The starting design is a helical minibinder of 77 residues, and it has no settled position against its target, a DUF2846 domain-containing protein from Sphingomonas. Every structure and outcome here is a prediction from a structural model, plausible but unconfirmed by experiment.

The target sequence is: MWVELALLMGAALQAAAPPPIEPPPAGKARLVFYRSGSFFFGARGCSAYLEQDNRAVRMAKLGRSEFAVQDVDPGERVLSGSKSLKRPLVIEAKAGDTRYFRCEITGMSGGSRLVQAHRVEFARYRPRLDAAR

The binder starts as: SLFEEFRRWRRDRNPRELLAAVEREARRYPRGSPMYKALLDFIEHLRELLAAGRPLSEEEYEDIDDDIDTYERVMQQ

The two are predicted to dock like this:
Amino acid sequence: MWVELALLMGAALQAAAPPPIEPPPAGKARLVFYRSGSFFFGARGCSAYLEQDNRAVRMAKLGRSEFAVQDVDPGERVLSGSKSLKRPLVIEAKAGDTRYFRCEITGMSGGSRLVQAHRVEFARYRPRLDAAR
Amino acid sequence: SLFEEFRRWRRDRNPRELLAAVEREARRYPRGSPMYKALLDFIEHLRELLAAGRPLSEEEYEDIDDDIDTYERVMQQ
């Protein structure tokens, strides 16, 4: 029993690194949204919205240690963690770019915000992240 | 508030003392309140880490710091 458990634990610790985020399709920009593994408000979803046609479209709803990928056309893009587009991030999305955003819980009611992140920061979390459903 | 206790955590890195502090803070809130439930999430995280019976890894310390950052962000709105 203990020997079998130890072998299973050892194998789990040696699991292969997860694949990197692939570049976007030709003519698109890739947006990567991720959330840390924090247990504080862990049961709440952290949402990412994109402004489209004067409406907020939900791009992701992230649980703990989840990430999501969305491809957008190049150009000025307005992102927010809130359906009312509070604390907007205005970015210039360029074809072939991959941009990273951390989703954070901001309030006791479970509000969300998006913060721009660097590829290196995402890479540090990547081994602990699962794709969001 | 837990801000004093978080300064102590950053200095001493003692997860059992941090757990005791979070448990004390949770008792200040009504059971069933949003804050009480959030602090229970933090408590369950700390208990899970401590139940392993081994020294915490660097990643586990980072996970605790992520919880603290989340608390401070929410409480400083």
């Amino acid at each position: 029993m203990w020997v079998e458990l130890a072998l299973l634990m050892g194998a789990a610790l040696q699991a292969a690194a997860p694949p990197p985020i692939e570049p976007p399709p030709a003519g698109k920009a890739r947006l990567v949204f991720y959330r840390s593994g924090s247990f504080f408000f862990g049961a709440r979803g952290c949402s990412a919205y994109l402004e489209q046609d004067n409406r907020a479209v939900r791009m992701a709803k992230l649980g703990r240690s989840e990430f999501a990928v969305q491809d957008v056309d190049p150009g000025e893009r307005v992102l927010s963690g809130s359906k009312s587009l509070k604390r907007p991030l205005v970015i210039e999305a360029k074809a072939g770019d991959t941009r990273y955003f951390r989703c954070e819980i901001t309030g006791m009611s479970g509000g969300s915000r998006l913060v721009q992140a660097h590829r290196v920061e995402f890479a540090r979390y990547r081994p602990r992240l699962d794709a969001a459903r | 508030s837990l801000f004093e206790e978080f300064r102590r955590w950053r200095r001493d890195r003692n997860p059992r003392e941090l757990l005791a502090a979070v448990e004390r803070e949770a008792r200040r809130y009504p059971r069933g309140s949003p804050m009480y439930k959030a602090l229970l999430d933090f408590i369950e995280h700390l208990r899970e880490l401590l139940a392993a019976g081994r020294p915490l890894s660097e990643e586990e310390y980072e996970d605790i710091d992520d919880d603290i950052d989340t608390y401070e962000r929410v409480m400083q709105q």

Each candidate is made from the best design so far, called the parent sequence, and is compared with it.

Changing glutamate 62 to leucine leaves predicted binding about the same: true or false? False; it improves, and the candidate becomes the parent sequence. The binder now takes a defined position, with Leu62, in its fourth helix, just grazing the target's Arg124. So faint a contact does not explain the gain, though shedding a charge from this very acidic helix may help.

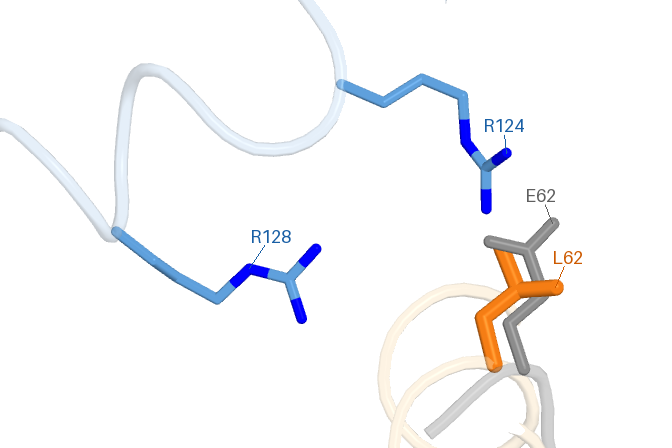
Glutamate 62 to leucine, with the old side chain in gray, the new one in orange and the target's Arg124 and Arg128 in blue. Throughout, dashed lines are the polar contacts of just the one model drawn; the text goes by what most predictions agree on, which may be fewer bonds.

Is glutamine 77 to glutamate harmful or helpful to the modelled complex? Neither; it is roughly neutral, and the parent sequence stays. Gln77, the binder's last residue, rests against the target's Thr106, while glutamate only brushes it. That contact seems to count for little.

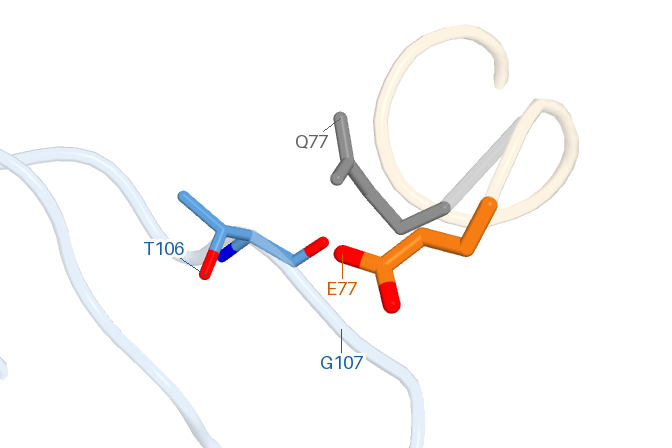
Glutamine 77 to glutamate, beside the target's Thr106 and Gly107.

Would changing aspartate 41 to phenylalanine weaken predicted binding? Yes, and the edit is dropped. Asp41, in the binder's third helix, lies against the target's Phe39. An aromatic ring might seem a natural partner, but with it the binder has no reliable placement, perhaps because the ring is too bulky.

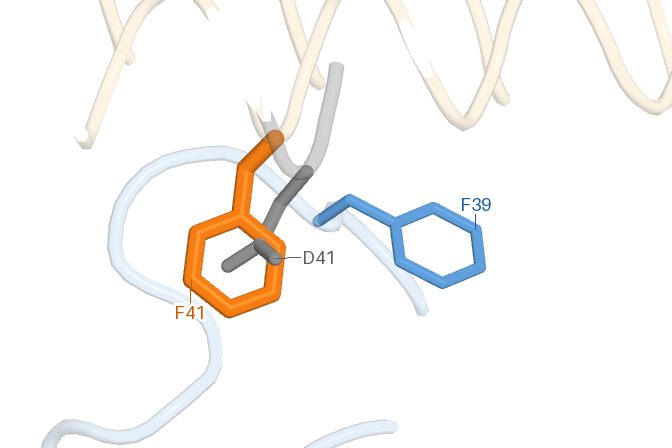
Aspartate 41 to phenylalanine, with the target's Phe39.

Does a candidate with tyrosine 71 to tryptophan at least match the parent sequence? No, its predicted binding falls far short. Tyr71 in the fourth helix sits against the target's Phe40, and with tryptophan the binder loses its defined position. The larger double ring probably does not fit.

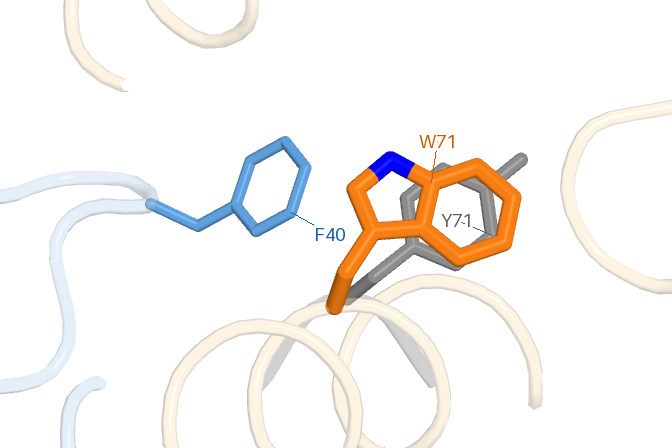
Tyrosine 71 to tryptophan, next to the target's Phe40.

Is it true that proline 34 to valine, together with alanine 38 to isoleucine, makes little difference? No, the candidate is predicted to bind far worse. In the third helix, Pro34 skims the target's Phe41 and Ala38 nestles against Phe40 and Phe41. After the edits, no clear binding arrangement emerges. Crowding at position 38 or an altered start to the helix could be responsible.

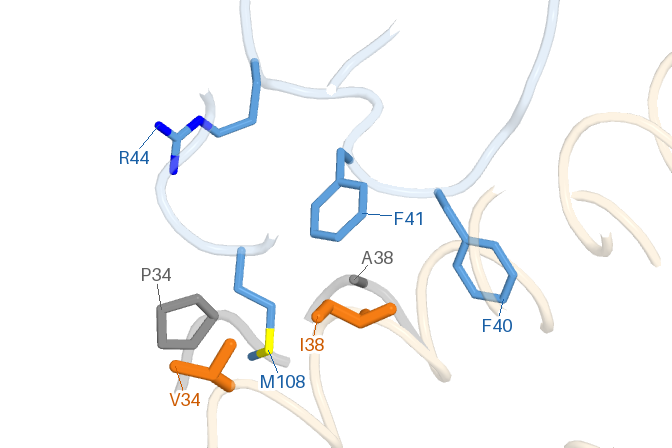
Proline 34 to valine and alanine 38 to isoleucine, with the target's Phe40, Phe41, Arg44 and Met108.

Does valine 74 to methionine help or harm the complex? It harms predicted binding. Val74, late in the fourth helix, fits against the target's Phe41, Gly107 and Met108, whereas the methionine candidate cannot be placed with confidence. This spot appears to prefer a compact hydrophobic side chain to a long, flexible one.

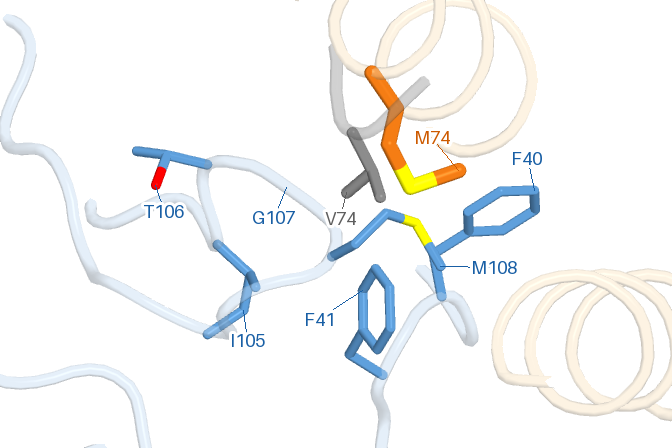
Valine 74 to methionine, among the target's Phe40, Phe41, Gly107 and Met108.

Would a candidate with glutamine 77 to serine bind less well than the parent sequence? No, it is expected to bind about as well, and Gln77 is retained. Serine replaces packing against the target's Thr106 with a hydrogen bond to that residue's backbone, apparently an even trade.

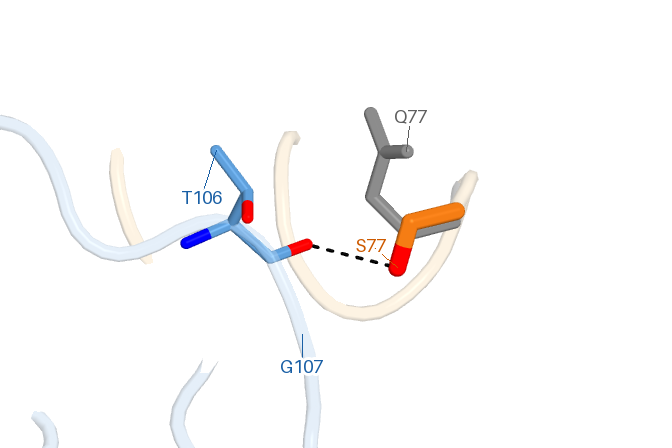
Glutamine 77 to serine, beside the target's Thr106 and Gly107.

If the bar is to equal the parent sequence, does aspartate 67 to serine clear it? Yes, predicted binding is far better, and the edit is carried forward. Asp67 in the fourth helix touches the target's Ser38 and Phe39, hydrogen bonding to Ser38 and to the backbone of Phe39 and Phe40. Serine keeps only the packing and backbone bond with Phe39.

Around it, the binder's Phe42 and Leu49 now reach Phe39 as Asp41 leaves it, and Asp63 meets the target's Gly37. A small, uncharged side chain probably lets this target loop settle into the binder's hydrophobic residues, which may be worth more than the lost hydrogen bonds.

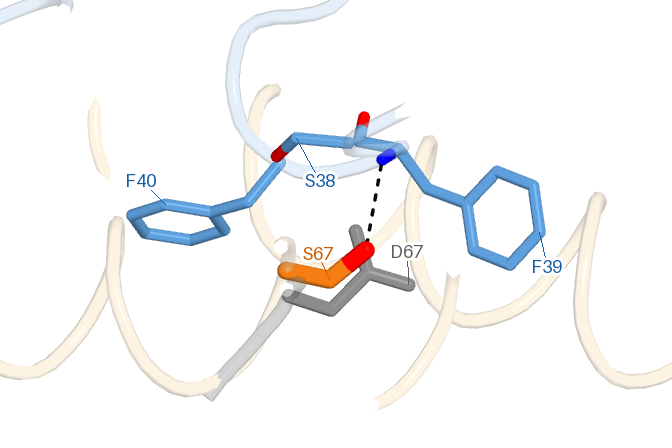
Aspartate 67 to serine, with the target's Ser38, Phe39 and Phe40.

A candidate with phenylalanine 42 to isoleucine binds about as well as the parent sequence: true or false? False; it is predicted to bind far worse. Phe42 in the third helix presses on the target's Phe39, but isoleucine meets Phe40 instead. The binder's Leu39 also loses Phe40, and its Arg73 loses the target's Thr106. A short, branched side chain seems a poor substitute for the ring's broad face.

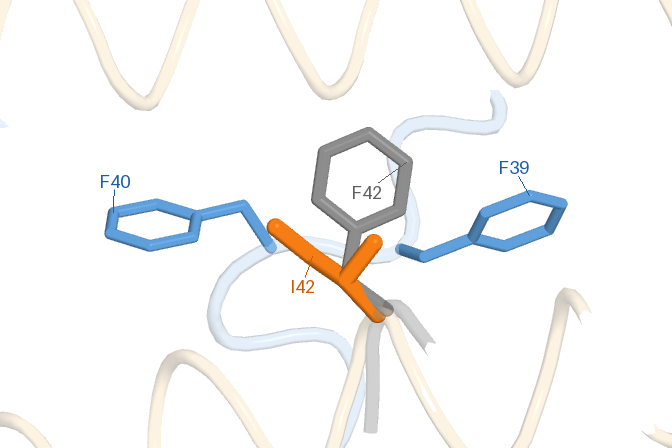
Phenylalanine 42 to isoleucine, near the target's Phe39 and Phe40.

Is histidine 45 to alanine harmful or helpful? Helpful, according to the prediction, and this candidate is the new parent sequence. Both side chains touch the target's Phe39 from the third helix. With alanine, the binder's Asp41 gains hydrogen bonds to the backbone of the target's Gly42 and Ala43, although Arg73 slips off the target's Thr106. Less bulk may let the helix sit closer.

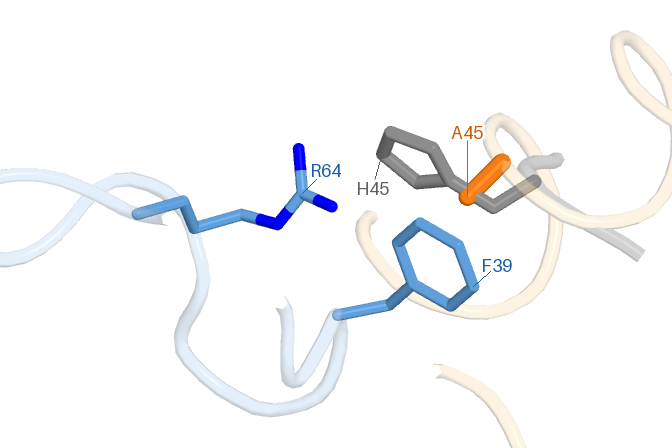
Histidine 45 to alanine, with the target's Phe39 and Arg64.

Would methionine 35 to arginine make for a weaker binder? Yes, a much weaker one in the model. Met35, early in the third helix, lies against the target's Phe40 and Met108, while arginine hardly reaches Met108. Some new contacts form elsewhere, but the binder's Asp41 gives up its bonds to Gly42 and Ala43. A charged group is probably unwelcome in this oily patch.

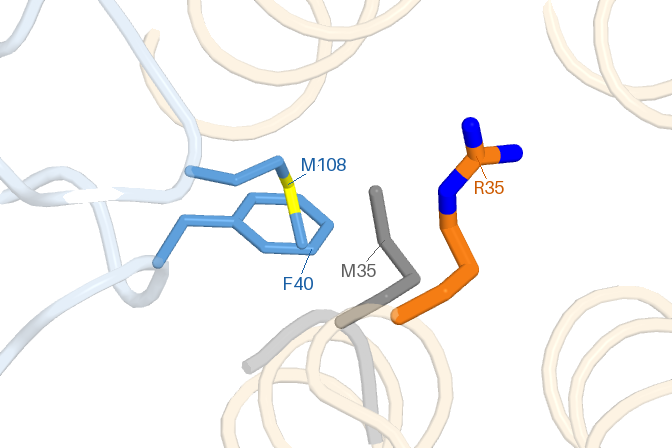
Methionine 35 to arginine, beside the target's Phe40 and Met108.

Can a candidate with leucine 39 to isoleucine keep up with the parent sequence? No, its computed binding falls far short. The binder's Leu39, in the third helix, rests on the target's Phe40, which isoleucine only grazes, and Leu62 loses the target's Arg124. The two side chains are isomers, so shape appears to matter as well as hydrophobicity.

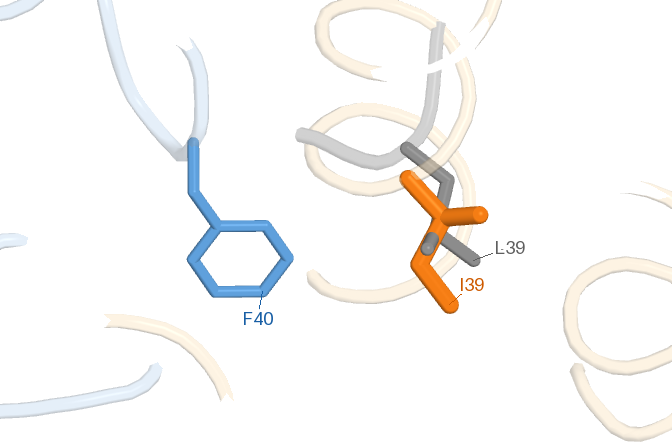
Leucine 39 to isoleucine, with the target's Phe40.

True or false: phenylalanine 42 to methionine leaves binding much as it is? False; predicted binding is far worse. Methionine still touches the target's Phe39, but the binder's Val74 and Leu62 lose the target's Phe40 and Arg124, respectively. With isoleucine also faring badly, position 42 seems to need its aromatic ring.

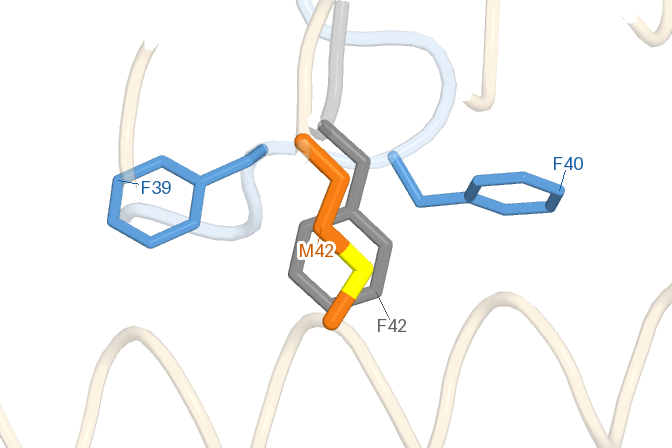
Phenylalanine 42 to methionine, near the target's Phe39 and Phe40.

Does leucine 49 to histidine help or hurt the modelled complex? It hurts a great deal. Either residue meets the target's Phe39 from the third helix, but with histidine the binder's Met35 and Val74 both lose Phe40, while Thr70 picks up the target's Phe41. A polar ring at this hydrophobic contact may shift the whole binder.

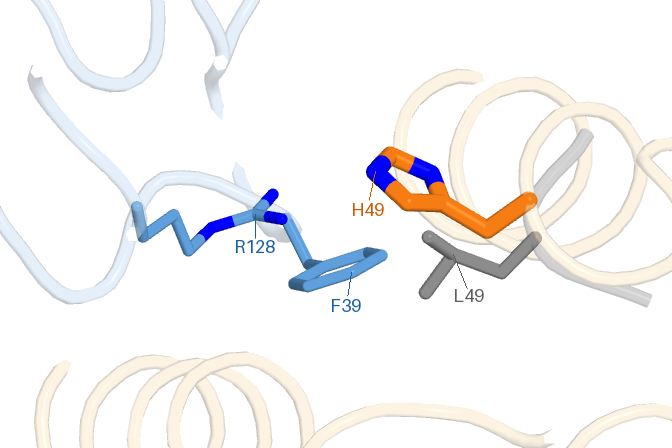
Leucine 49 to histidine, with the old binder laid onto the new pose beside the target's Phe39 and Arg128.

Would phenylalanine 6 to isoleucine plus aspartate 63 to asparagine weaken binding? No, the candidate is predicted to bind better, and both edits join the parent sequence. Position 6, in the first helix, has no lasting target contact either way. In the fourth helix, Asn63 still touches the target's Gly37 and Phe39, but exchanges aspartate's salt bridges to Arg64 and Arg128 for a hydrogen bond to Arg128.

Elsewhere, the binder's Tyr29, Met35 and Asp41 gain packing on the target's Met108, Phe41 and Ala43, respectively, while Leu62 leaves the target's Arg124 and Tyr125. The new packing may outweigh the losses, but neither edit can be credited alone.

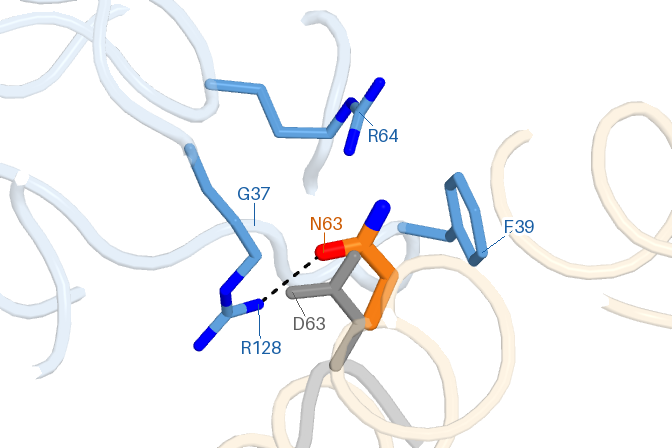
Aspartate 63 to asparagine, among the target's Gly37, Phe39, Arg64 and Arg128.

Is a candidate with tyrosine 71 to phenylalanine and arginine 73 to threonine at least as good as the parent sequence? No, it is predicted to be far worse. Phe71 keeps tyrosine's contact with the target's Phe40. Arg73, also in the fourth helix, forms a salt bridge with the target's Glu104 and a hydrogen bond to the backbone of Ile105, whereas threonine merely leans on Thr106. Those lost bonds are a plausible cause, though the missing tyrosine hydroxyl could matter too.

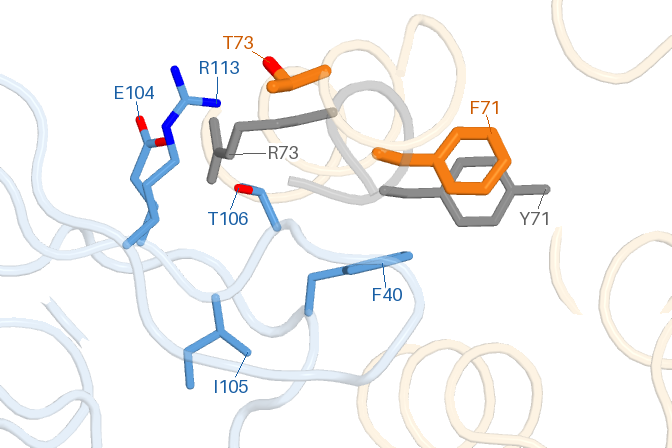
Tyrosine 71 to phenylalanine and arginine 73 to threonine, with the target's Phe40, Glu104, Ile105 and Thr106.

Glutamate 59 to lysine with aspartate 66 to serine is a neutral change: true or false? False; modelled binding is worse. Both sit in the fourth helix. Position 59 touches the target's Arg128 either way, but lysine brings a like charge. Asp66 forms a salt bridge with Arg128 and hydrogen bonds to the target's Tyr125 and Gly37 backbone, while serine retains only packing on Ser38. The binder's Asn63 also loses its bond to Arg128. Together, the edits probably leave that arginine poorly partnered.

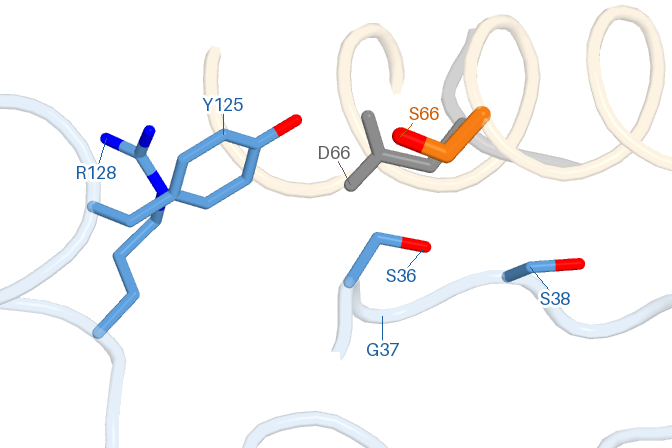
Aspartate 66 to serine, with the target's Ser36, Gly37, Ser38, Tyr125 and Arg128.

Is pairing threonine 70 to valine with arginine 73 to tryptophan harmful or helpful? Harmful to predicted binding. In the fourth helix, valine keeps threonine's contact with the target's Phe40 but cannot make its hydrogen bond to Ser38. Tryptophan lies against the target's Arg113, removing a close pairing of positive charges but giving up the bonds to Glu104 and Ile105. Either loss of polar contacts could account for the decline.

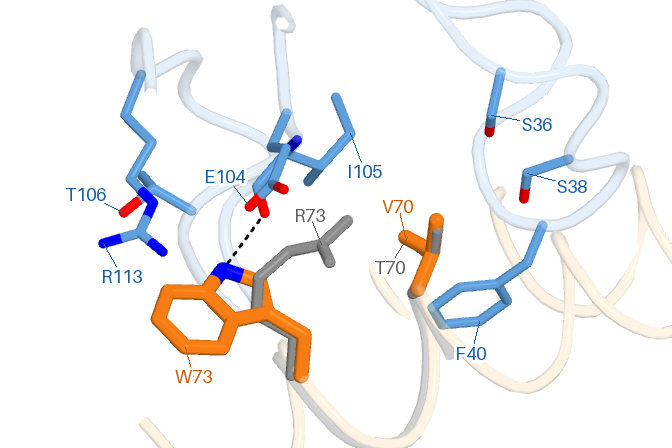
Threonine 70 to valine and arginine 73 to tryptophan, near the target's Ser38, Phe40, Glu104, Ile105 and Arg113.

Would a candidate with alanine 38 to leucine bind less well than the parent sequence? Yes, less well in the prediction. Leucine keeps alanine's contacts with the target's Phe40 and Phe41 and adds Met108. Despite further gains elsewhere, the binder's Tyr29, Pro34 and Met35 lose the target's Met108, Ser109 and Phe40, respectively. Extra bulk may prop this end of the third helix away, which would also fit the earlier candidate containing Ile38.

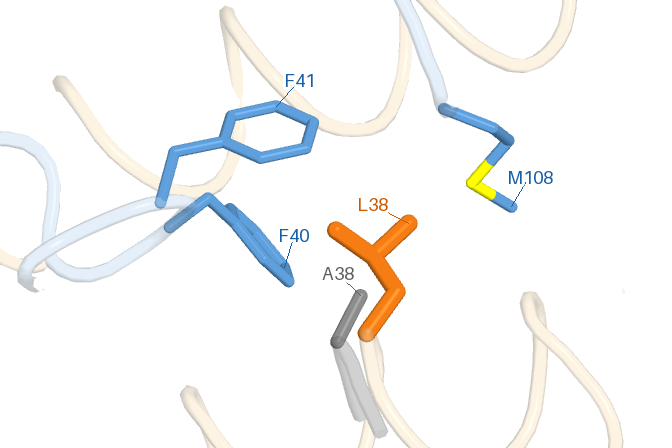
Alanine 38 to leucine, with the old binder laid onto the new pose beside the target's Phe40, Phe41 and Met108.

The best design overall carries phenylalanine 6 to isoleucine, histidine 45 to alanine, glutamate 62 to leucine, aspartate 63 to asparagine and aspartate 67 to serine. It has a confidently modelled interface and is predicted to bind far better than the starting design.

Its sequence is: SLFEEIRRWRRDRNPRELLAAVEREARRYPRGSPMYKALLDFIEALRELLAAGRPLSEEEYLNIDDSIDTYERVMQQ

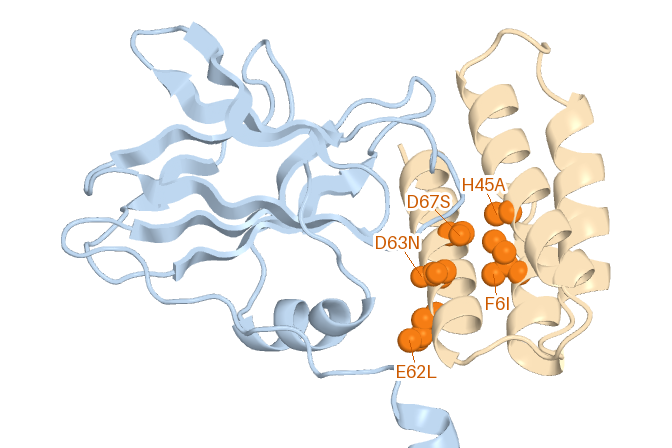
The final complex, with the target in pale blue, the binder in pale orange and the side chains that differ from the start as orange spheres.

The predictions favor a binder whose third and fourth helices fit closely around the target's loop of Phe39, Phe40 and Phe41, along with nearby Met108. On the binder, that means an aromatic Phe42 and hydrophobic side chains of the right shape at Met35, Leu39, Leu49 and Val74, with Tyr71 best left alone. Small residues are favored at positions 38, 45 and 67, probably to give the loop room. Leucine is preferred to glutamate at 62, while position 77 tolerates both polar replacements tried.

Around that core, the favored design uses polar side chains: Asp41 for the target's backbone at Gly42 and Ala43, Asn63 and Asp66 for its Arg128, Thr70 for its Ser38, and Arg73 for its Glu104. Apart from Asp41, these are tested only in paired edits, so their individual worth is less certain. The predictions argue against adding bulk in tight spots, putting charged or polar groups in place of the hydrophobic contacts, and assuming that one hydrophobic side chain can stand in for another.